# Mutating a minibinder against a DUF1877 family protein

A tryptophan on a strand lay at the heart of this binding site, among valines, leucines and a phenylalanine. Glutamates, arginines and exposed backbone made up the polar rim. The target was a DUF1877 family protein from Actinomycetes, and the binder was a helical miniprotein of 93 residues.

Target sequence: MVICDYFSAPDDDAAVRVLDEYGGPDASAFDVVSLKGMDPVVATARLETVLTGCTYEEASRRPRAGRLLSSPDAESAFVVSVSDTLREALASASPEDLVEAAGPWAGTEELRASGVTSETAVEALELLSGVAVRARAAGHRLYCWWAL

Starting binder: DDEEELEFLRELFRSFMKFANEFEKKRDKKGKKNLRLAIKMYLLMYNFLKNDDDDEDDIDKAFDKIDDPKMKKVFGKYKDLMKEFKKKKKKKK

A model of the two together, with the target as the first chain:
């Protein structure tokens, strides 16, 4: 199963340094949540569309959406940025917004293929929103460590 | 135009997920290596098409290292399609 650790960092350099350590962002050093089947390219763009009503094209073309930050020579894992627009949408969402988004998000073709249920999606959104709120308060951006 | 690229990238992602599920069931060490190469190819192709990054050599290097015959055939097809999209972008410039 593909592992996607979503975490906050003050800038891209700090985020990429996660690759200096084995096994991804350590919870003692980073505000991090580990998710499965929710990739930082397609699933996050779909999430933005559900949370904000934008089109998939608009979400996927955000400058930082799905941007590969780590070296293409990396052998074990990759660090990808999450758009600032999605961080803000997650940080601004009420608990009701997250519950309402979970069904449509889990129902997207890509998340269904990954086996994500509405219940799992609610849990994931609550965790992601928490990281986003804390990131906004600290002036941090969101990132994903993507590995097997 | 842009919709075609986005649909291509979604199809590539879905193909990657099919292989990931198959290799997870087998718990195959070679499968993990090939899946890492596929993630790299996907991310490089995505960024190449979406952000105009010039990473074609890195895509070719990752593809050359894939040794699973089914993945090689499928991802070779996607690599060729990506290059066709690059040619269309050059004509628009």
């Amino acid at each position: 199963m593909v592992i996607c650790d979503y975490f906050s960092a003050p800038d891209d350099d700090a985020a990429v340094r996660v690759l200096d350590e084995y096994g991804g962002p350590d919870a003692s050093a980073f505000d991090v949540v580990s998710l499965k089947g929710m990739d930082p390219v397609v699933a996050t763009a779909r999430l933005e569309t559900v949370l904000t009503g934008c089109t998939y094209e608009e979400a996927s073309r955000r400058p930082r959406a799905g941007r590969l930050l780590s070296s293409p020579d990396a052998e074990s894992a990759f660090v990808v940025s999450v758009s600032d627009t999605l961080r803000e949408a997650l940080a601004s969402a009420s608990p009701e917004d997250l519950v309402e988004a979970a069904g449509p998000w889990a129902g997207t073709e890509e998340l269904r293929a990954s086996g994500v249920t509405s219940e799992t999606a609610v849990e994931a959104l609550e965790l992601l929103s928490g990281v986003a709120v804390r990131a906004r308060a600290a002036g941090h951006r969101l990132y994903c460590w993507w590995a097997l | 135009d842009d919709e075609e690229e986005l649909e291509f990238l979604r199809e590539l992602f879905r193909s990657f997920m099919k292989f990931a599920n198959e290799f997870e069931k087998k718990r195959d060490k070679k499968g993990k290596k090939n899946l890492r190469l596929a993630i790299k190819m996907y991310l490089l192709m995505y960024n190449f098409l979406k952000n105009d990054d010039d990473d074609e050599d890195d895509i070719d290097k990752a593809f050359d290292k894939i040794d699973d015959p089914k993945m090689k055939k499928v991802f070779g097809k996607y690599k060729d399609l990506m290059k066709e999209f690059k040619k269309k972008k050059k004509k628009k410039k």

The binder's second helix laid Ile39, Tyr42 and Leu43 against that tryptophan, Trp146, while its first helix reached target Glu109 and Glu110. A script chose the binder mutations, and each mutant was built on the running best and compared with it. Every structure and outcome here reflects a computer model's reading of the interface, and none was measured at the bench.

## Arg14→Phe, Tyr42→Phe, Tyr46→His

With Arg14→Phe, Tyr42→Phe and Tyr46→His, predicted affinity was far higher. Phe14 traded salt bridges to target Glu109 and Glu110 for packing against those residues and Ala113. Phe42 stayed against target Val41 and Trp146, while His46 kept Val41 but lost Gly66 and a hydrogen bond to the Ser60 backbone. Burying more nonpolar surface may have helped, though no single mutation could claim the credit. All three were carried forward.

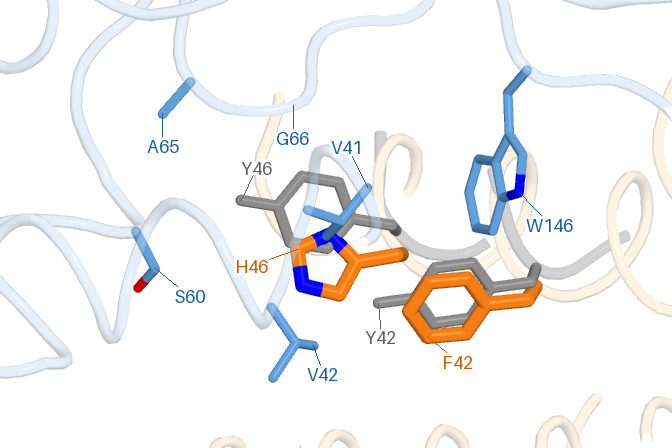
Tyr42→Phe and Tyr46→His, with old side chains gray, new ones orange, and target residues including Val41, Ser60 and Trp146 blue. Throughout, dashed lines are the polar contacts of just the one model drawn; the text follows the consensus of the predictions, so the two can differ.

## Lys89→Arg

Lys89→Arg left predicted affinity essentially unchanged. On the fourth helix, neither side chain made lasting contact with the target, and the lysine stayed.

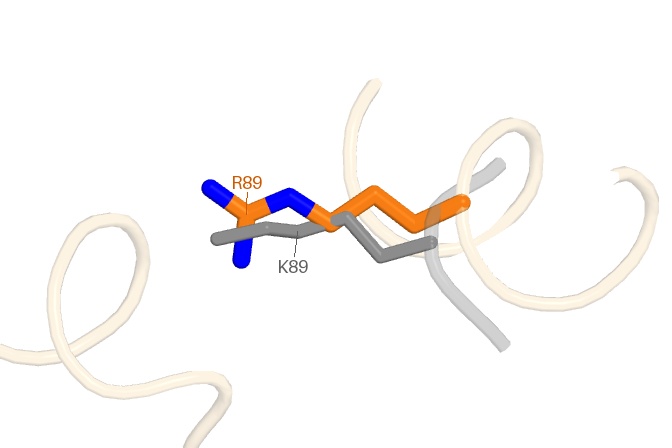
Lys89→Arg, with no target residue near enough to draw.

## Asn21→Tyr, Leu35→Ile, Lys40→Val, His46→Tyr

The mutant with Asn21→Tyr, Leu35→Ile, Lys40→Val and His46→Tyr was expected to be a weaker binder. Valine could not supply the lysine's hydrogen bond to the backbone of target Pro72, Ile35 lost target Val2, and Tyr21 found no steady partner. Tyr46 gained a hydrogen bond to target Tyr56, apparently too little to compensate, and the set was dropped.

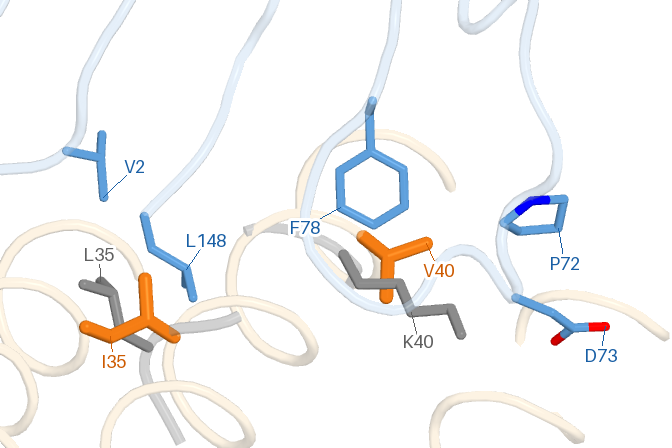
Lys40→Val and Leu35→Ile beside target Val2, Pro72, Phe78 and Leu148.

## Asn51→Arg

Asn51→Arg made little difference to predicted binding and was not kept. From the loop after the second helix, the arginine hydrogen-bonded to the backbone of target Arg62 and Ala65. But binder Lys50 lost its bonds to those same residues, so the gain looked more like a handover between neighbours.

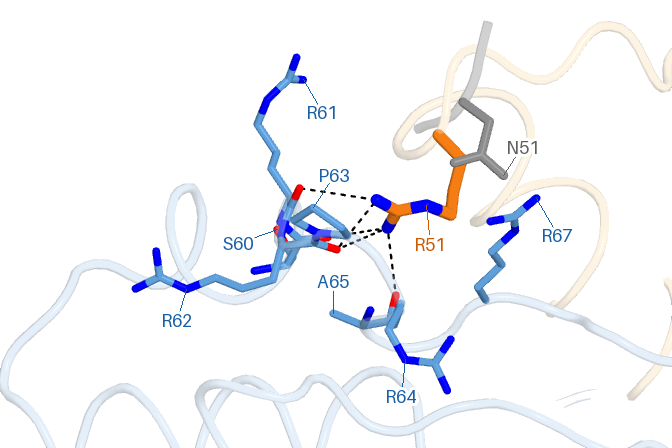
Asn51→Arg near target Arg62, Ala65 and Arg67.

## Lys50→Thr

Lys50→Thr, on its own, was predicted to improve binding greatly. At the end of the second helix, the lysine had rested on target Arg61 and bonded to the backbone of Arg62 and Ala65. Threonine instead sat against target Ser60 and made hydrogen bonds with Arg67, including through backbone. Nearby, binder His46 gained a hydrogen bond to target Tyr56, and binder Phe42 reached target Val42. A short polar side chain plausibly let the helix seat better. This became the running best.

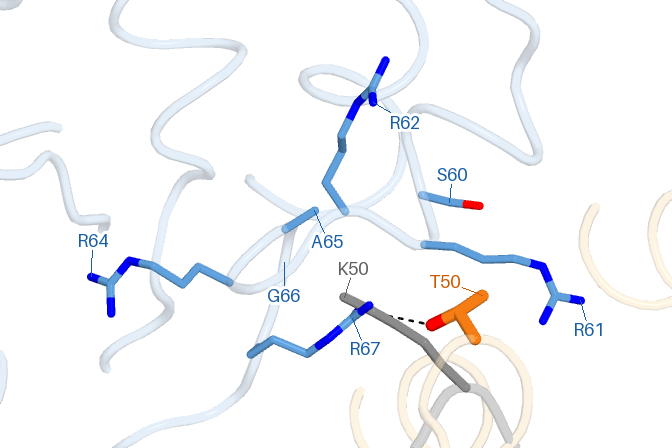
Lys50→Thr among target Ser60, Arg61, Arg62, Ala65 and Arg67.

## Lys89→Arg alongside Thr50

In this background, Lys89→Arg gave about the same predicted affinity and was set aside. Position 89 now lay near target Arg61, and exchanging one positive side chain for another left like charges close together.

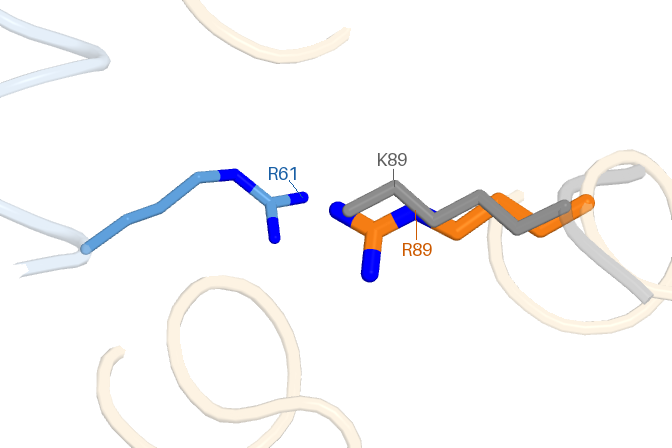
Lys89→Arg near target Arg61.

## Leu6→Tyr, Leu43→Tyr, Asn47→His

Leu6→Tyr, Leu43→Tyr and Asn47→His were predicted to impair binding severely and were discarded. The binder could no longer be placed reliably, so only the old contacts offered clues. Leu6 had touched target Glu57, Leu43 had nestled among target Phe78, Val80 and Trp146, and Asn47 had hydrogen-bonded to the backbone of target Gly66 and Leu68. Bulkier rings may not have fitted.

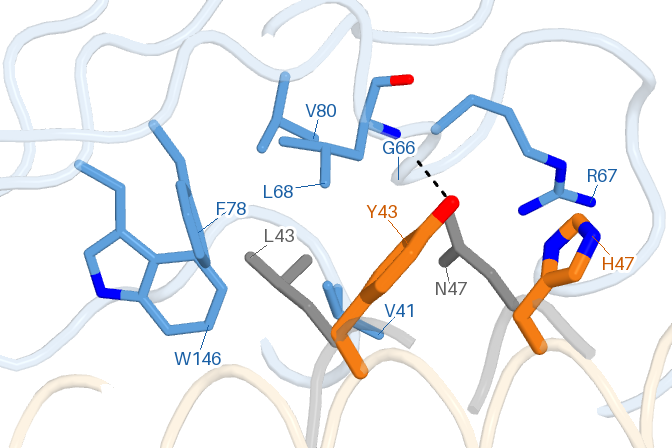
Leu43→Tyr and Asn47→His with target Gly66, Leu68, Phe78, Val80 and Trp146.

## Phe13→His, Phe14→Tyr, Lys40→Glu

Predicted affinity was lower with Phe13→His, Phe14→Tyr and Lys40→Glu. His13 still touched target Val42 and Glu110, but Tyr14 lost its hold on target Glu109, Glu110 and Ala113. Glu40, lacking a side-chain donor, lost the hydrogen bond to the target's Pro72 backbone. Either loss could have mattered, and the running best stood.

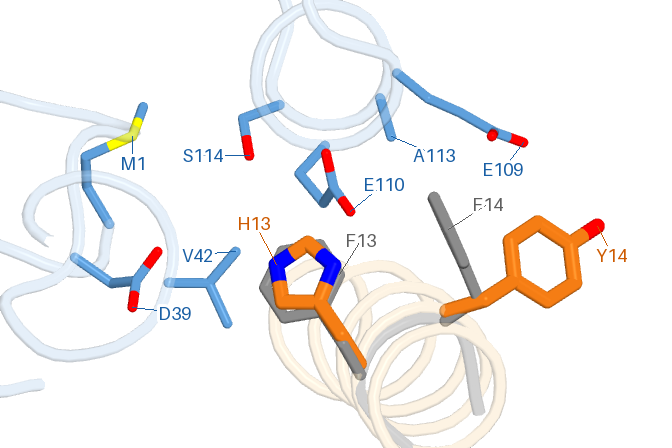
Phe13→His and Phe14→Tyr near target Val42, Glu109, Glu110 and Ala113.

## Leu6→Ile, Met17→Tyr, Leu49→Gly

Combining Leu6→Ile, Met17→Tyr and Leu49→Gly was expected to give a much weaker binder. The contacts did not explain it: Ile6 added packing on target Tyr56, Tyr17 added target Ala113, and Leu49 had only grazed target Arg61. Glycine may have destabilized the binder's second helix. None was kept.

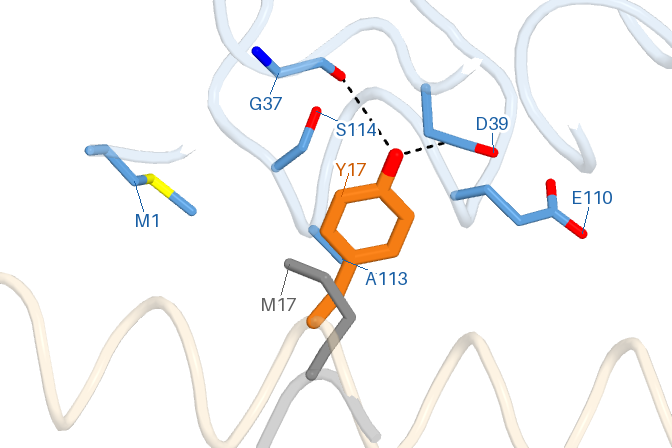
Met17→Tyr near target Glu110, Ala113 and Ser114.

## Arg10→Tyr, Lys40→Met, Phe42→Val, Asn47→Thr

Arg10→Tyr, Lys40→Met, Phe42→Val and Asn47→Thr sent predicted affinity far lower and were rejected. Tyr10 touched target Glu110 but forfeited the salt bridge to Glu109, and Met40 lost the bond to target Pro72. Val42 fell short of target Val41, Val42 and Trp146, while Thr47 merely brushed the backbone that asparagine had bonded. With so many losses, the blame could not be divided.

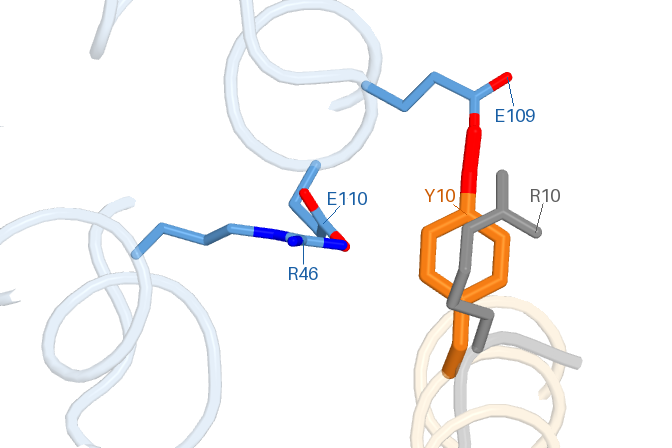
Arg10→Tyr beside target Arg46, Glu109 and Glu110.

## Lys32→Arg, Phe42→His, Lys89→Arg, Lys91→Ala

Predicted binding held roughly level under Lys32→Arg, Phe42→His, Lys89→Arg and Lys91→Ala. His42 only skimmed target Val41, Val42 and Trp146, where phenylalanine had packed, and contacts at the other mutated positions were unchanged. Position 42 thus seemed able to tolerate a smaller ring, perhaps helped by binder Leu43 reaching target Leu68. The running best stayed.

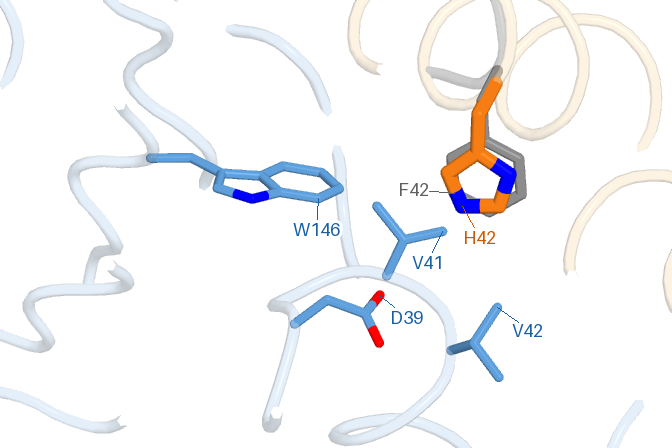
Phe42→His with target Asp39, Val41, Val42 and Trp146.

## Leu35→His, Ile39→Thr, His46→Glu

Leu35→His, Ile39→Thr and His46→Glu were predicted to impair binding badly, and no dependable bound arrangement emerged. Leu35 had covered target Val2 and Leu148, Ile39 target Phe78 and Trp146, and His46 target Val41. More polar side chains probably suited this oily surface poorly, and they went no further.

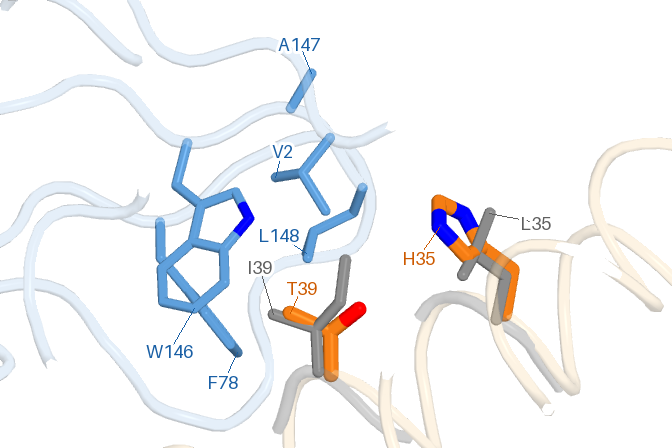
Ile39→Thr and Leu35→His near target Val2, Phe78, Trp146 and Leu148.

## Lys32→Leu, Phe42→Tyr, Asn51→Thr, Lys65→His

A weaker binder was expected from Lys32→Leu, Phe42→Tyr, Asn51→Thr and Lys65→His. Leu32 gained packing on target Leu148, Tyr42 kept the phenylalanine's partners, and His65 gave up only a glancing contact. However, Thr51 loosened from target Arg67, and the unmutated binder Asn47 lost its bonds to the target's Gly66 and Leu68 backbone. That indirect loss may have been the cost, and the mutant was dropped.

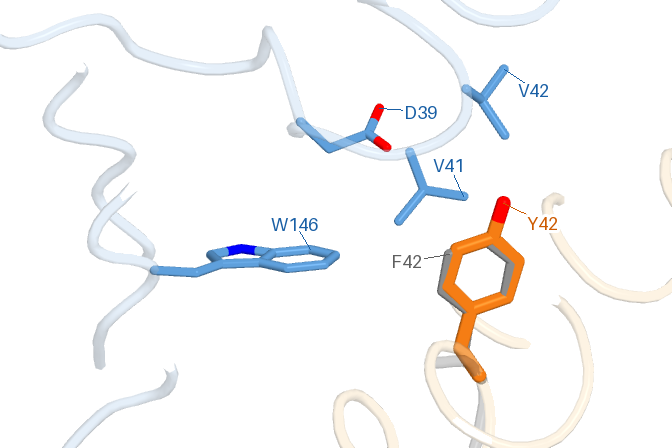
Phe42→Tyr with target Asp39, Val41, Val42 and Trp146.

## Arg10→Ala, Lys32→Gln, Ile39→Val, Asn47→Asp

With Arg10→Ala, Lys32→Gln, Ile39→Val and Asn47→Asp, predicted affinity was much lower and the binder's placement uncertain. Alanine could not form a salt bridge to target Glu109, and valine offered less surface to target Phe78 and Trp146. Aspartate resembles asparagine in shape but cannot donate a side-chain hydrogen bond to a backbone carbonyl. Any of these might have contributed, and the set was discarded.

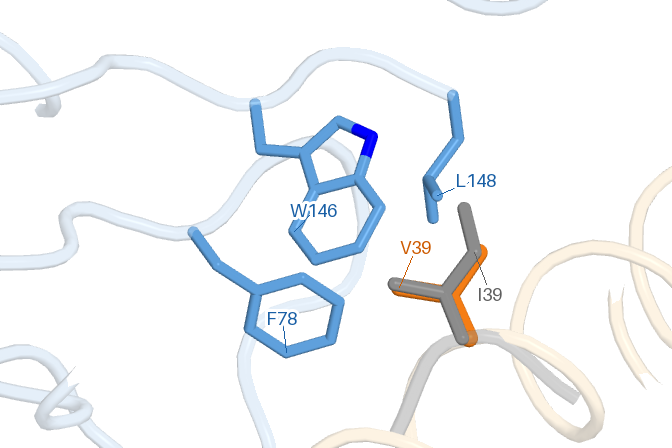
Ile39→Val beside target Phe78, Trp146 and Leu148.

## Lys32→Arg, Leu35→Ala, Asn51→Thr, Lys89→Arg

The mutant with Lys32→Arg, Leu35→Ala, Asn51→Thr and Lys89→Arg was expected to be a stronger binder. Arg89 now formed a salt bridge with target Glu57 and lay against Arg61. Ala35 kept target Leu148 but released Val2, while Arg32 and Thr51 preserved the old contacts. Binder Ile39 and Leu43 also picked up target Leu148 and Leu68, respectively. The salt bridge was a tempting explanation, but earlier mutants carrying Arg89 had been neutral, so any benefit probably depended on its companions. All four entered the running best.

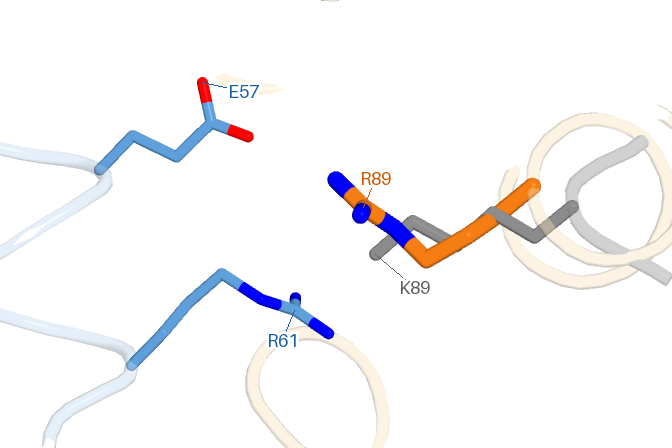
Lys89→Arg with target Glu57 and Arg61.

## Ile39→Tyr, Leu44→Val, Thr51→Ile, Asp58→Glu

Ile39→Tyr, Leu44→Val, Thr51→Ile and Asp58→Glu lowered predicted affinity sharply and were not retained. Tyr39 kept target Leu148 but lost Phe78 and Trp146, and Glu58 left target Pro72. Positions 44 and 51 changed little. Binder Phe16 also came off target Trp146, suggesting that the large ring disturbed the central fit.

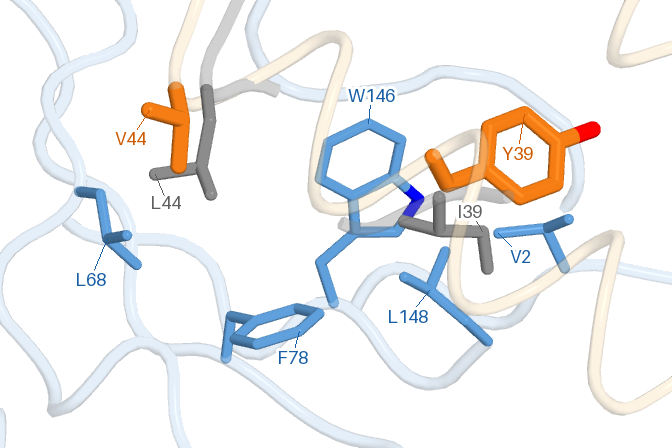
Ile39→Tyr and Leu44→Val near target Leu68, Phe78, Trp146 and Leu148.

## Arg10→Tyr, Phe14→Leu, Ile39→Asp, Leu49→Asn

A far weaker binder was expected from Arg10→Tyr, Phe14→Leu, Ile39→Asp and Leu49→Asn. Tyr10 replaced salt bridges with packing and a hydrogen bond to target Glu110, Leu14 scarcely reached target Glu109, and Asn49 lost a backbone bond to target Arg61. Asp39 hydrogen-bonded to target Trp146 but abandoned Phe78 and Leu148, and that bond probably could not pay for placing a charge in nonpolar surroundings. The running best was unchanged.

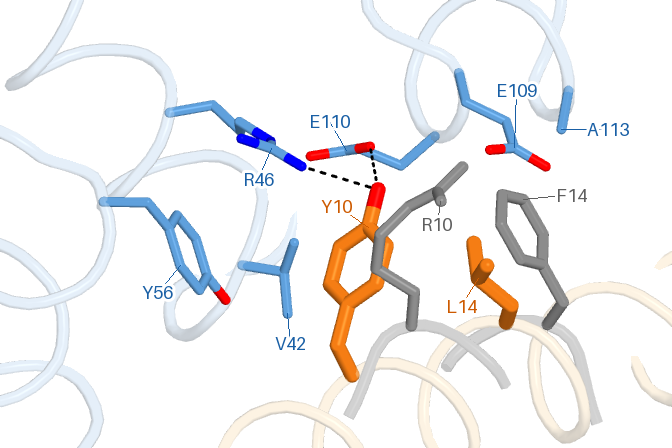
Arg10→Tyr and Phe14→Leu near target Val42, Glu109, Glu110 and Ala113.

## Glu24→Arg, Asn47→Leu, Arg89→Ile

Glu24→Arg, Asn47→Leu and Arg89→Ile were predicted to impair binding heavily. Arg24 still touched target Met1, but Leu47 lost the hydrogen bonds to target Gly66 and Leu68, and Ile89 lost the salt bridge to target Glu57. Those missing polar contacts seemed the likeliest cause, and the mutant was rejected.

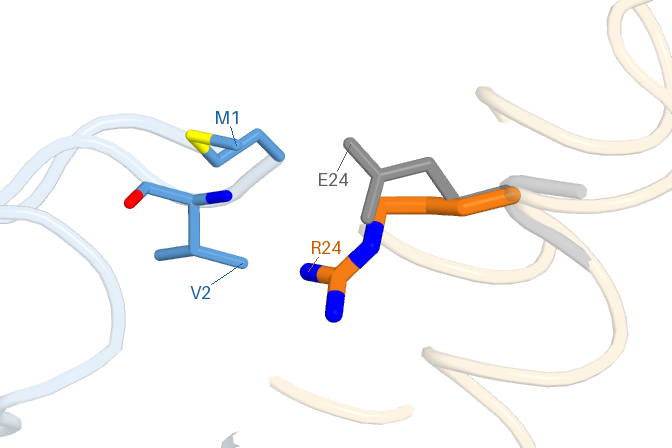
Glu24→Arg near target Met1 and Val2, with the old binder overlaid on the new pose.

## The mutations carried forward

The best design overall carried Arg14→Phe, Lys32→Arg, Leu35→Ala, Tyr42→Phe, Tyr46→His, Lys50→Thr, Asn51→Thr and Lys89→Arg. Its predicted affinity was far higher than the starting binder's, and its interface was modelled with confidence.

Final binder: DDEEELEFLRELFFSFMKFANEFEKKRDKKGRKNARLAIKMFLLMHNFLTTDDDDEDDIDKAFDKIDDPKMKKVFGKYKDLMKEFKKKRKKKK

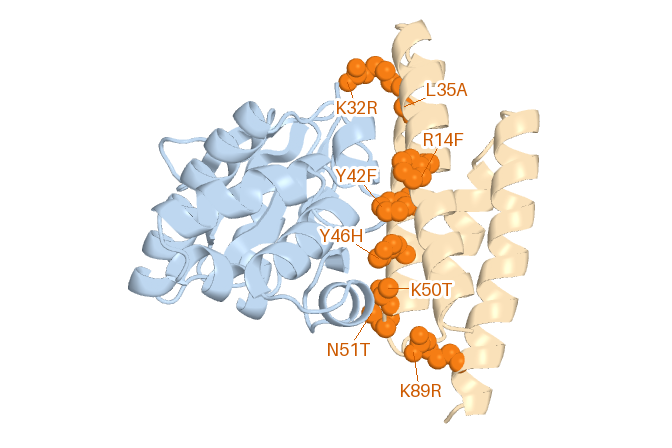
The whole final complex, with the target pale blue, the binder pale orange, and side chains that differ from the start as orange spheres.

So what did this target want? At the centre, the predictions favored nonpolar side chains around target Trp146 and Phe78, supplied by binder Phe16, Ile39, Phe42 and Leu43. Every mutant that replaced Ile39, whether with something smaller, larger or more polar, fared far worse, although each carried other mutations too. There was more latitude at binder position 42, where histidine was tolerated, and at 35, where alanine sufficed.

Along the target strand from Gly66 to Leu68, the predictions favored compact hydrogen-bonding residues: binder Asn47 for the exposed backbone, and Thr50, the only gain traced to a single mutation. At target Glu109 and Glu110, they favored a positive charge at binder position 10 beside a phenylalanine at 14. Binder His46 bonded to target Tyr56, and Arg89 offered a salt bridge that depended on context.

The changes to avoid, inferred from combined mutations, were removing the amide of binder Asn47 or the charge of Arg10, putting tyrosine or a charge into the nonpolar centre, and replacing the helical Leu49 with glycine or asparagine.